How can a small helical protein hold on to a surface that mixes oily side chains, charged groups and exposed backbone? Nonpolar groups favor burial, while polar ones need partners to replace the water they lose. This is the problem posed by the site considered here, on pyridoxamine 5'-phosphate oxidase.

Target sequence: MSDSPAPERPLEQTVFDEWPDAVRALFDGSSLTSKAGFTASLLSVDTNGHIRTSLLGVGELYAPDSRTLCIALWPLARATRAITQSGRAALSFVCDEAFYQVQLRVKPLASVAGDDSGLVYLIGSIDTAEAQSVRYARLTSGITFELAEEREAVLDRWERQIEHLKQAAAGASRLDV

Starting binder, 66 residues: SLEEEILKYLENMLEEHQQNIINKYKDMDLDEIKEALAKSDDDFTPEEIEAIAKAIMKFIEEKRAQ

In silico complex, binder last:
Amino acid sequence: MSDSPAPERPLEQTVFDEWPDAVRALFDGSSLTSKAGFTASLLSVDTNGHIRTSLLGVGELYAPDSRTLCIALWPLARATRAITQSGRAALSFVCDEAFYQVQLRVKPLASVAGDDSGLVYLIGSIDTAEAQSVRYARLTSGITFELAEEREAVLDRWERQIEHLKQAAAGASRLDV
Amino acid sequence: SLEEEILKYLENMLEEHQQNIINKYKDMDLDEIKEALAKSDDDFTPEEIEAIAKAIMKFIEEKRAQ
Repeated sequence: MSDSPAPERPLEQTVFDEWPDAVRALFDGSSLTSKAGFTASLLSVDTNGHIRTSLLGVGELYAPDSRTLCIALWPLARATRAITQSGRAALSFVCDEAFYQVQLRVKPLASVAGDDSGLVYLIGSIDTAEAQSVRYARLTSGITFELAEEREAVLDRWERQIEHLKQAAAGASRLDV
Repeated sequence: SLEEEILKYLENMLEEHQQNIINKYKDMDLDEIKEALAKSDDDFTPEEIEAIAKAIMKFIEEKRAQ
């Protein structure tokens, strides 16, 4: 018979409303080649109350400051329509061995002149967020993928998308002041 | 109807986003739009494809009339 000590706290959790430095670096719109395997899950609720999950890469996400996330989406996707109607989305992902859940208030973000991407841009502010880990296990990754064929074309497209997101975000900052 | 919901969504988009829709589909007929939607990464059902394509056509035609 062994007398085990009382279990340690199983869950470590941090609640925040500003991006931690590591997350801000993940979504800073740079080094897309080295980040290409990263995904985040974008969660939305449609008009029927169904929860939908969409996978996004670093070419679709840009944090212009510590409280904001800009998102590029296809205009007619169910998630895009749902988020535009509800004004709400959540984002979940793994970073630095922790599981993140971020609740966003979302509105449309105007694109810049000459943007021919065919995308819709959204801008979200962090309502509340949390990072979770457990002491007894190491969370090594979330969902990942590998760009195989057409890798260079995807990365080129992502670079253009991010540039457009940066420009759109800069324009929104001027109008909000 | 779904078609009506999507047309309303398109009409309520920011003008810059509306222009992106127009630029992408303006030279396509209904069948071509349906093909493009069927090839998208979204998991549209056939009923959604029909409704979305019709709404896009109607939206673009209404914008041209102005």

All structures here are computed, and the effect of each change is inferred from how a prediction rates the interface, not from measurement. Each trial alters the parent, the best design so far.

Problem 1. What happens to predicted binding in the L14->I/D42->N/E48->M variant?

Solution. It likely drops sharply, and no reliable complex is predicted. In the parent, L14 rests on target P108, L109 and A110, D42 hydrogen-bonds to the backbone of target R78, and E48 forms a salt bridge with that arginine. Methionine cannot pair with a charge, a plausible cost, though the three changes are not separated. The parent stays.

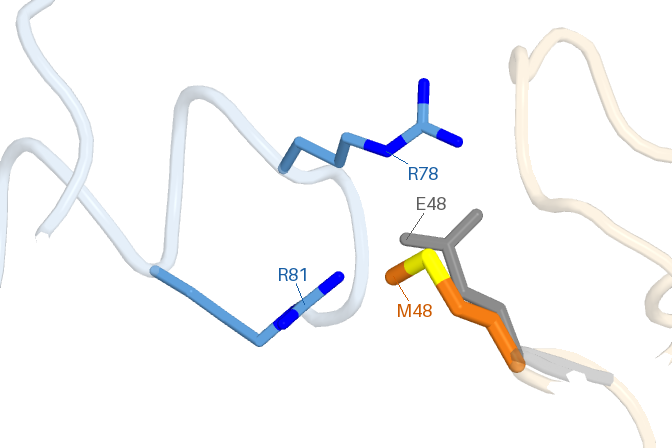
E48->M near target R78 and R81, laid onto the parent's pose, with the old side chain gray, the new one orange and target residues blue. Here and below, any dashes link polar atoms that lie close in one sampled model; only those that persist from model to model count as bonds in the text.

Problem 2. Is the Y9->S variant predicted to bind more weakly than the parent, or more strongly?

Solution. Much more weakly, by the prediction, so it is dropped. Y9, in helix 1, hydrogen-bonds to the backbone of target P75 and lies against target R81 and T84. With serine, the binder has no dependable placement. Serine keeps a hydroxyl but presumably lacks the reach and surface of the ring.

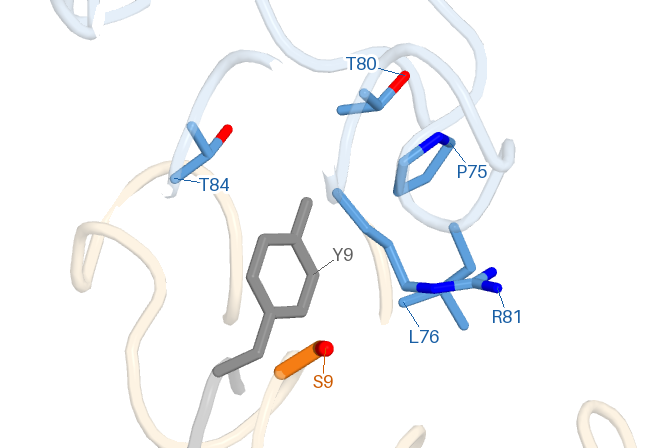
Y9->S beside target P75, R81 and T84.

Problem 3. What happens to predicted affinity when S40->K is introduced?

Solution. Predicted affinity rises. S40, in helix 3, has no lasting contact, whereas lysine lies on target W74, and binder L37, D42 and F44 also gain contact with that tryptophan. Lysine's long hydrocarbon stem probably suits the flat ring. This variant becomes the parent.

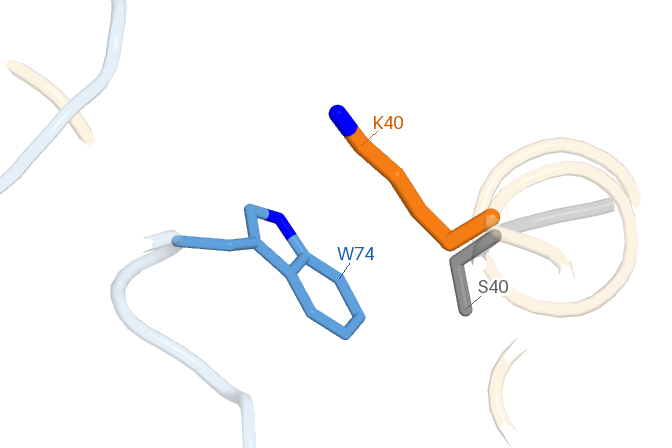
S40->K beside target W74.

Problem 4. Assess whether L10->V/F44->R is expected to gain or lose affinity.

Solution. It is expected to lose a great deal, and no convincing complex forms. The parent's L10 only grazes target L76, while its loop residue F44 sits against target W74 and R78. Placing a positive charge beside R78 may be repulsive, but valine could share the blame. Neither change is kept.

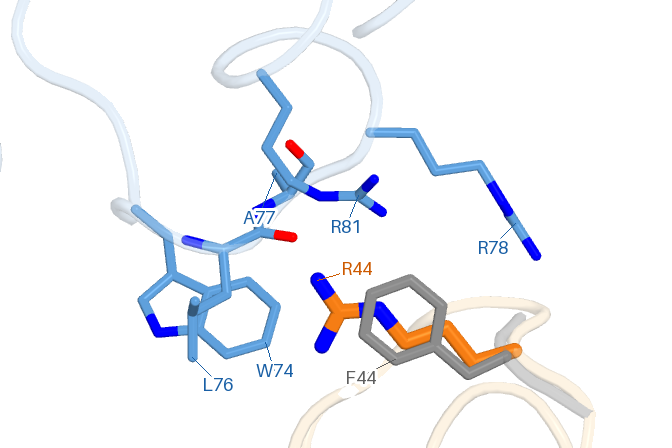
F44->R near target W74 and R78, laid onto the parent's pose.

Problem 5. Would Y9->F/H17->Y/F44->R make the binder better?

Solution. Probably not; it looks far worse, with no reliable placement. Phenylalanine lacks the hydroxyl Y9 offers the backbone of target P75. In the parent, H17 bonds to the backbone of target L109 and touches target V120. F44->R recurs from trial 4, which makes it suspect without proving it responsible. The parent stays.

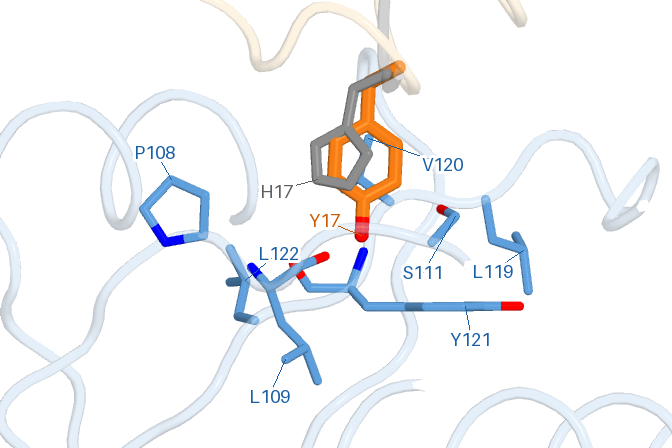
H17->Y near target L109 and V120, laid onto the parent's pose.

Problem 6. What happens to predicted binding in the N12->E/K24->A variant?

Solution. It likely goes up, and both changes carry forward. Position 12 has no persistent contact before or after. A24, in helix 2, just brushes target G118, where lysine made no steady contact, and binder D42 leaves target W74. These contacts do not explain the gain.

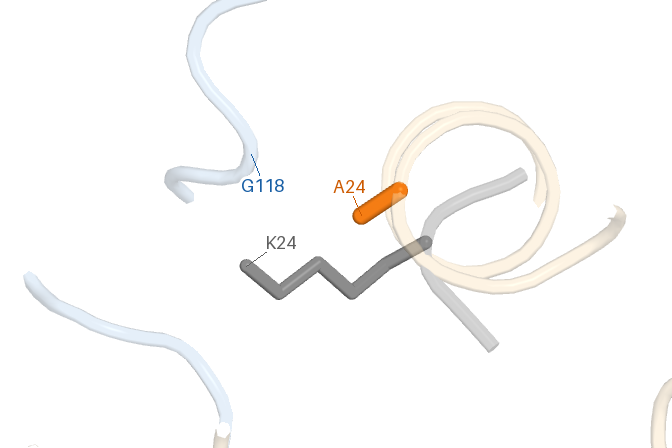
K24->A beside target G118.

Problem 7. Is E16->L/N23->K/K40->Q/D41->L predicted to bind more weakly or more strongly?

Solution. More strongly, as modelled, and it becomes the parent. The binder shifts on the target. Position 16 moves from grazing target A110 and S111 to grazing R81, T84 and Q85. Two previously unengaged positions join in: K23 bonds to the backbone of target D115 and lies on D116, and L41 covers target L76 and A77. Q40 retains target W74.

Binder Y9 trades its hydrogen bond to target P75 for bonds to the backbone of L76 and A77. Leucine on a nonpolar patch and lysine by an acidic loop both make chemical sense, but no single change can be credited.

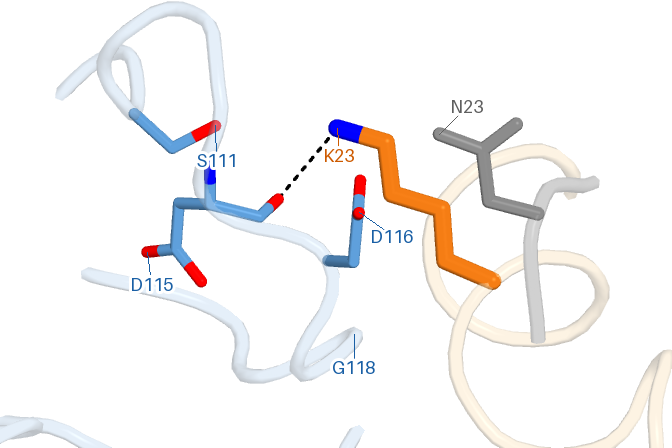
N23->K beside target D115 and D116.

Problem 8. What happens to predicted affinity when K63->A is introduced?

Solution. Predicted affinity holds about steady. Neither side chain at this helix 4 position engages the target, so little is presumably at stake. The parent keeps lysine.

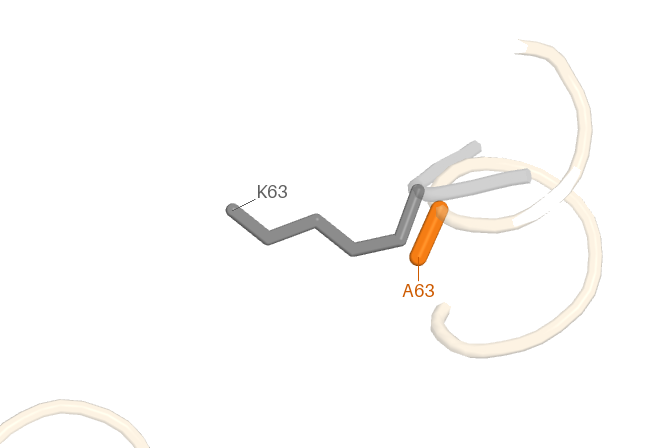
K63->A, with no target residue close enough to draw.

Problem 9. Assess whether L37->F is expected to gain or lose affinity.

Solution. It is expected to lose affinity, so leucine stays. L37, in helix 3, only skims target L76, and phenylalanine presses on it more fully. The extra contact does not account for a loss; perhaps the larger ring fits the binder's own helices less well.

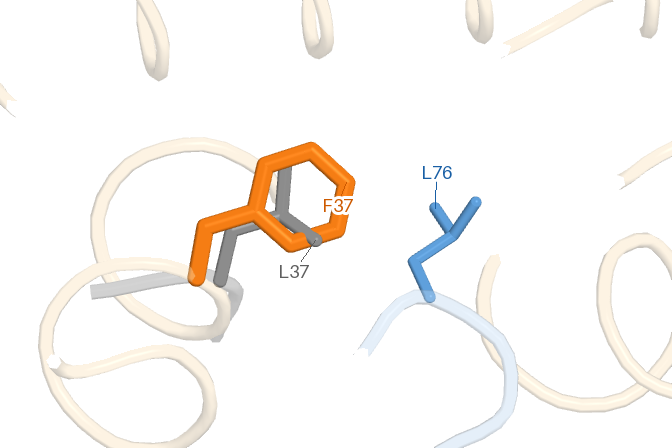
L37->F beside target L76.

Problem 10. Would H17->Y/M28->K/I56->V make the binder better?

Solution. Probably, yes, and all three changes carry forward. In the shifted pose, H17 lies on target T80, T84 and V120 and hydrogen-bonds to T84. Tyrosine preserves all of this, and binder L16 settles onto T84. Position 28 stays off the interface, while V56 touches target L76 less than isoleucine does. The larger ring may help, but is not tested alone. Its presence in trial 5 shows that a losing combination need not rule out each member.

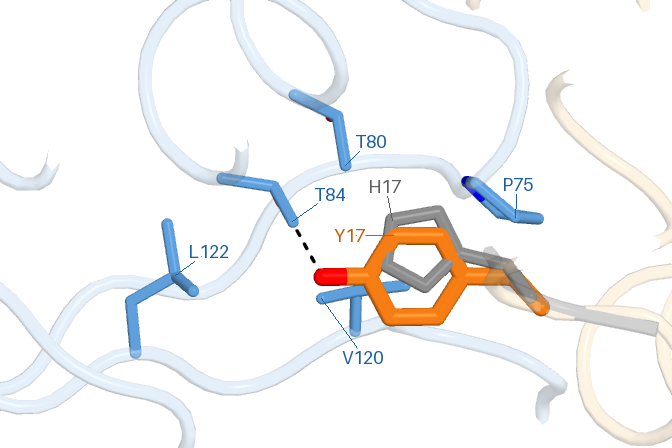
H17->Y beside target T80, T84 and V120.

Problem 11. What happens to predicted binding in the Y9->H/E12->L/A24->Q variant?

Solution. It likely falls steeply, and the parent stays. H9 keeps the backbone bond to target L76 but loses the one to A77, along with packing on L76 and R78. The parent's E12 now has a salt bridge to target R81 and a hydrogen bond to Q85, which leucine replaces with packing alone. Q24 adds contacts with target W74, P75 and S117, apparently too little compensation.

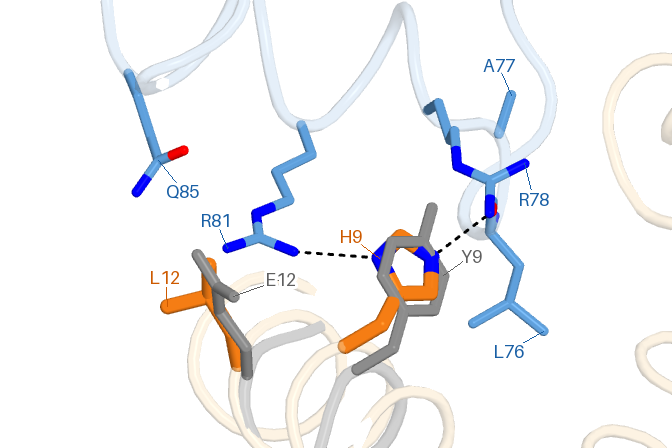
Y9->H/E12->L beside target L76, A77, R81 and Q85.

Problem 12. Is L10->I/Q40->D predicted to bind more weakly or more strongly?

Solution. More weakly, by the prediction, so neither change is kept. Position 10 still grazes target L76, and position 40 still meets target W74. The contacts leave the loss unexplained, although a short, charged aspartate may be a poorer partner for tryptophan.

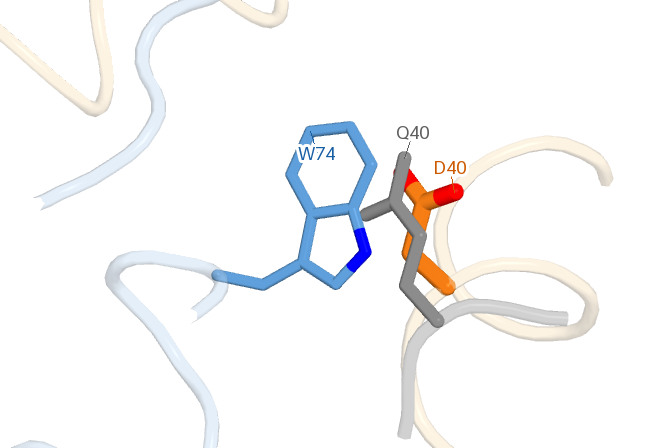
Q40->D beside target W74.

Problem 13. What happens to predicted affinity when Y17->L is introduced?

Solution. Predicted affinity falls sharply, and the binder loses any reliable placement. Histidine and tyrosine both lie on target T80, T84 and V120 and hydrogen-bond to T84. Leucine has neither a ring nor a polar group, suggesting that nonpolar bulk alone is insufficient here. Tyrosine stays.

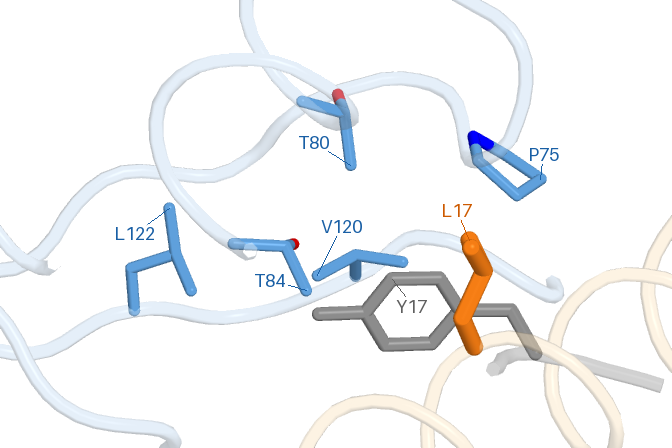
Y17->L beside target T80, T84 and V120.

Problem 14. Assess whether Y9->D/E12->Y/Q40->F/D43->T is expected to gain or lose affinity.

Solution. It is expected to lose heavily, and the parent stays. The binder moves: D9 and Y12 merely brush target Q85 and P108, respectively, giving up the backbone bonds to L76 and A77 and the salt bridge to R81. F40 leaves target W74 for L76 and R81. T43 bonds to target T47 and R81 but forfeits D43's salt bridge with R52. Losing several polar anchors together probably outweighs the new contacts.

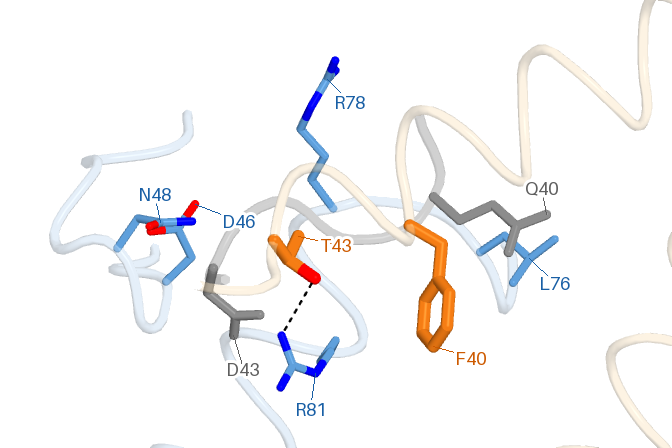
D43->T/Q40->F near target L76, R78 and R81, with the parent laid onto the new pose.

Problem 15. Would L41->F make the binder better?

Solution. Probably not; it looks worse, so leucine stays. Phenylalanine keeps this loop position's contacts with target L76 and A77 and adds W74. As at position 37, more contact brings no benefit. The rigid ring may fit less comfortably, though the contacts do not show why.

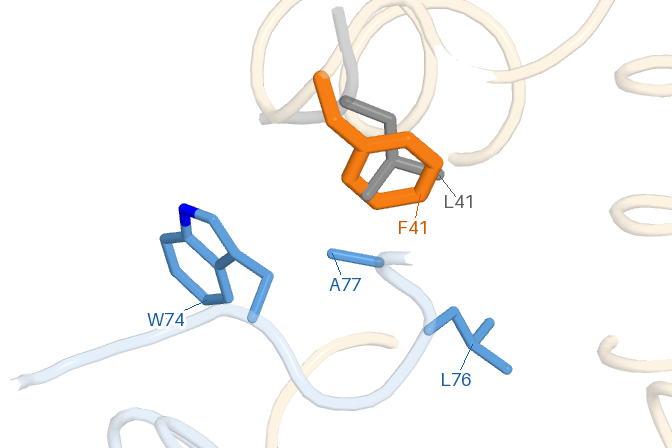
L41->F beside target W74, L76 and A77.

Problem 16. What happens to predicted binding in the Y9->F/K23->I/K39->R/L41->F variant?

Solution. It likely goes down, and the parent stays. F9 still lies on target L76, R78 and R81 but loses both backbone hydrogen bonds. I23 touches target D116 and G118 without lysine's bond to D115, and R39 does not keep K39's salt bridge to target E150. F41 again reaches target W74. Since L41->F is unfavorable alone, the cost of the lost polar contacts is uncertain.

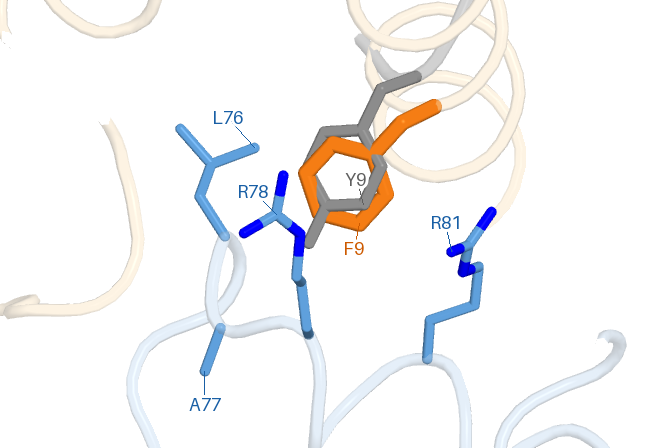
Y9->F beside target L76, A77, R78 and R81.

Problem 17. Is Y9->R/N20->R/Q40->H/L41->F predicted to bind more weakly or more strongly?

Solution. Far more weakly, as modelled, with no dependable complex. The parent's N20, in helix 2, nestles against target P75, G118 and V120 and bonds to the backbone of G118 and L119. Arginine may be too long there, and at position 9 it would face target R78 and R81. The parent's contacts from positions 40 and 41 to target W74, L76 and A77 are also at stake, so no one cause emerges. The parent stays.

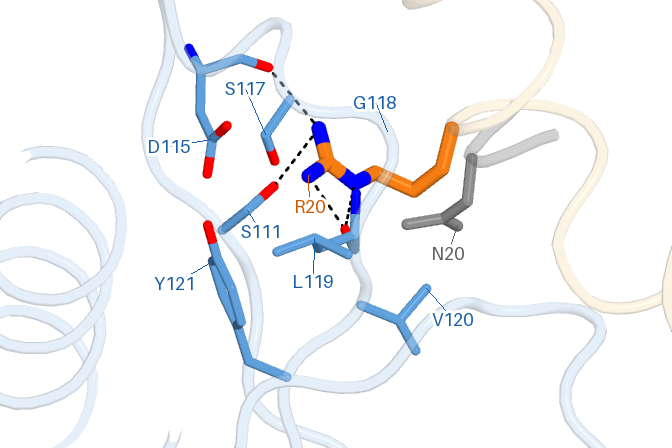
N20->R beside target G118, L119 and V120.

The best design is therefore that of trial 10, with a confidently modelled interface and much better predicted binding than the start. It carries N12->E/E16->L/H17->Y/N23->K/K24->A/M28->K/S40->Q/D41->L/I56->V.

Final sequence: SLEEEILKYLEEMLELYQQNIIKAYKDKDLDEIKEALAKQLDDFTPEEIEAIAKAVMKFIEEKRAQ

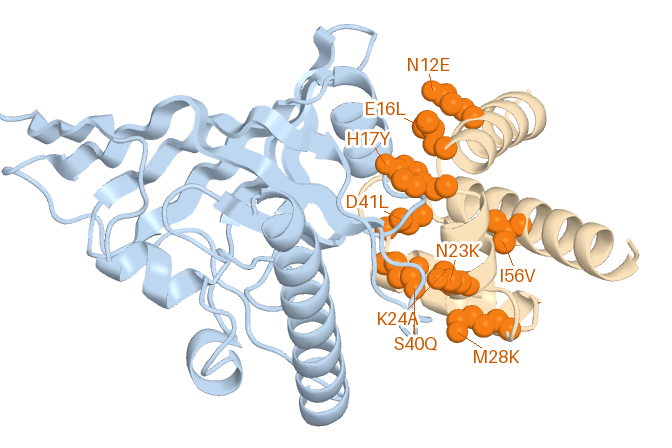
The whole final complex, with the target pale blue, the binder pale orange and side chains that differ from the start as orange spheres.

What does this target want? The predictions favor rings that also hydrogen-bond: binder Y9 at the backbone of target L76 and A77, and binder Y17 at target T84. Single changes support both positions. Around target L76 they favor nonpolar cover from binder M13, I21, Y25 and L41, and beside target W74 a long side chain at position 40, lysine or glutamine.

Though less directly tested, the favored design also pairs binder E12, D43 and E48 with target R81, R52 and R78, respectively, and rests binder F44 on R78. Binder K23 and K39 meet target D115 and E150, while the compact amide of N20 bonds to the backbone of target G118 and L119.

The predictions argue against serine at 9, leucine at 17 and phenylalanine at 37 or 41. More tentatively, they disfavor removing the acidic partners of the target's arginines or placing positive charge beside those arginines.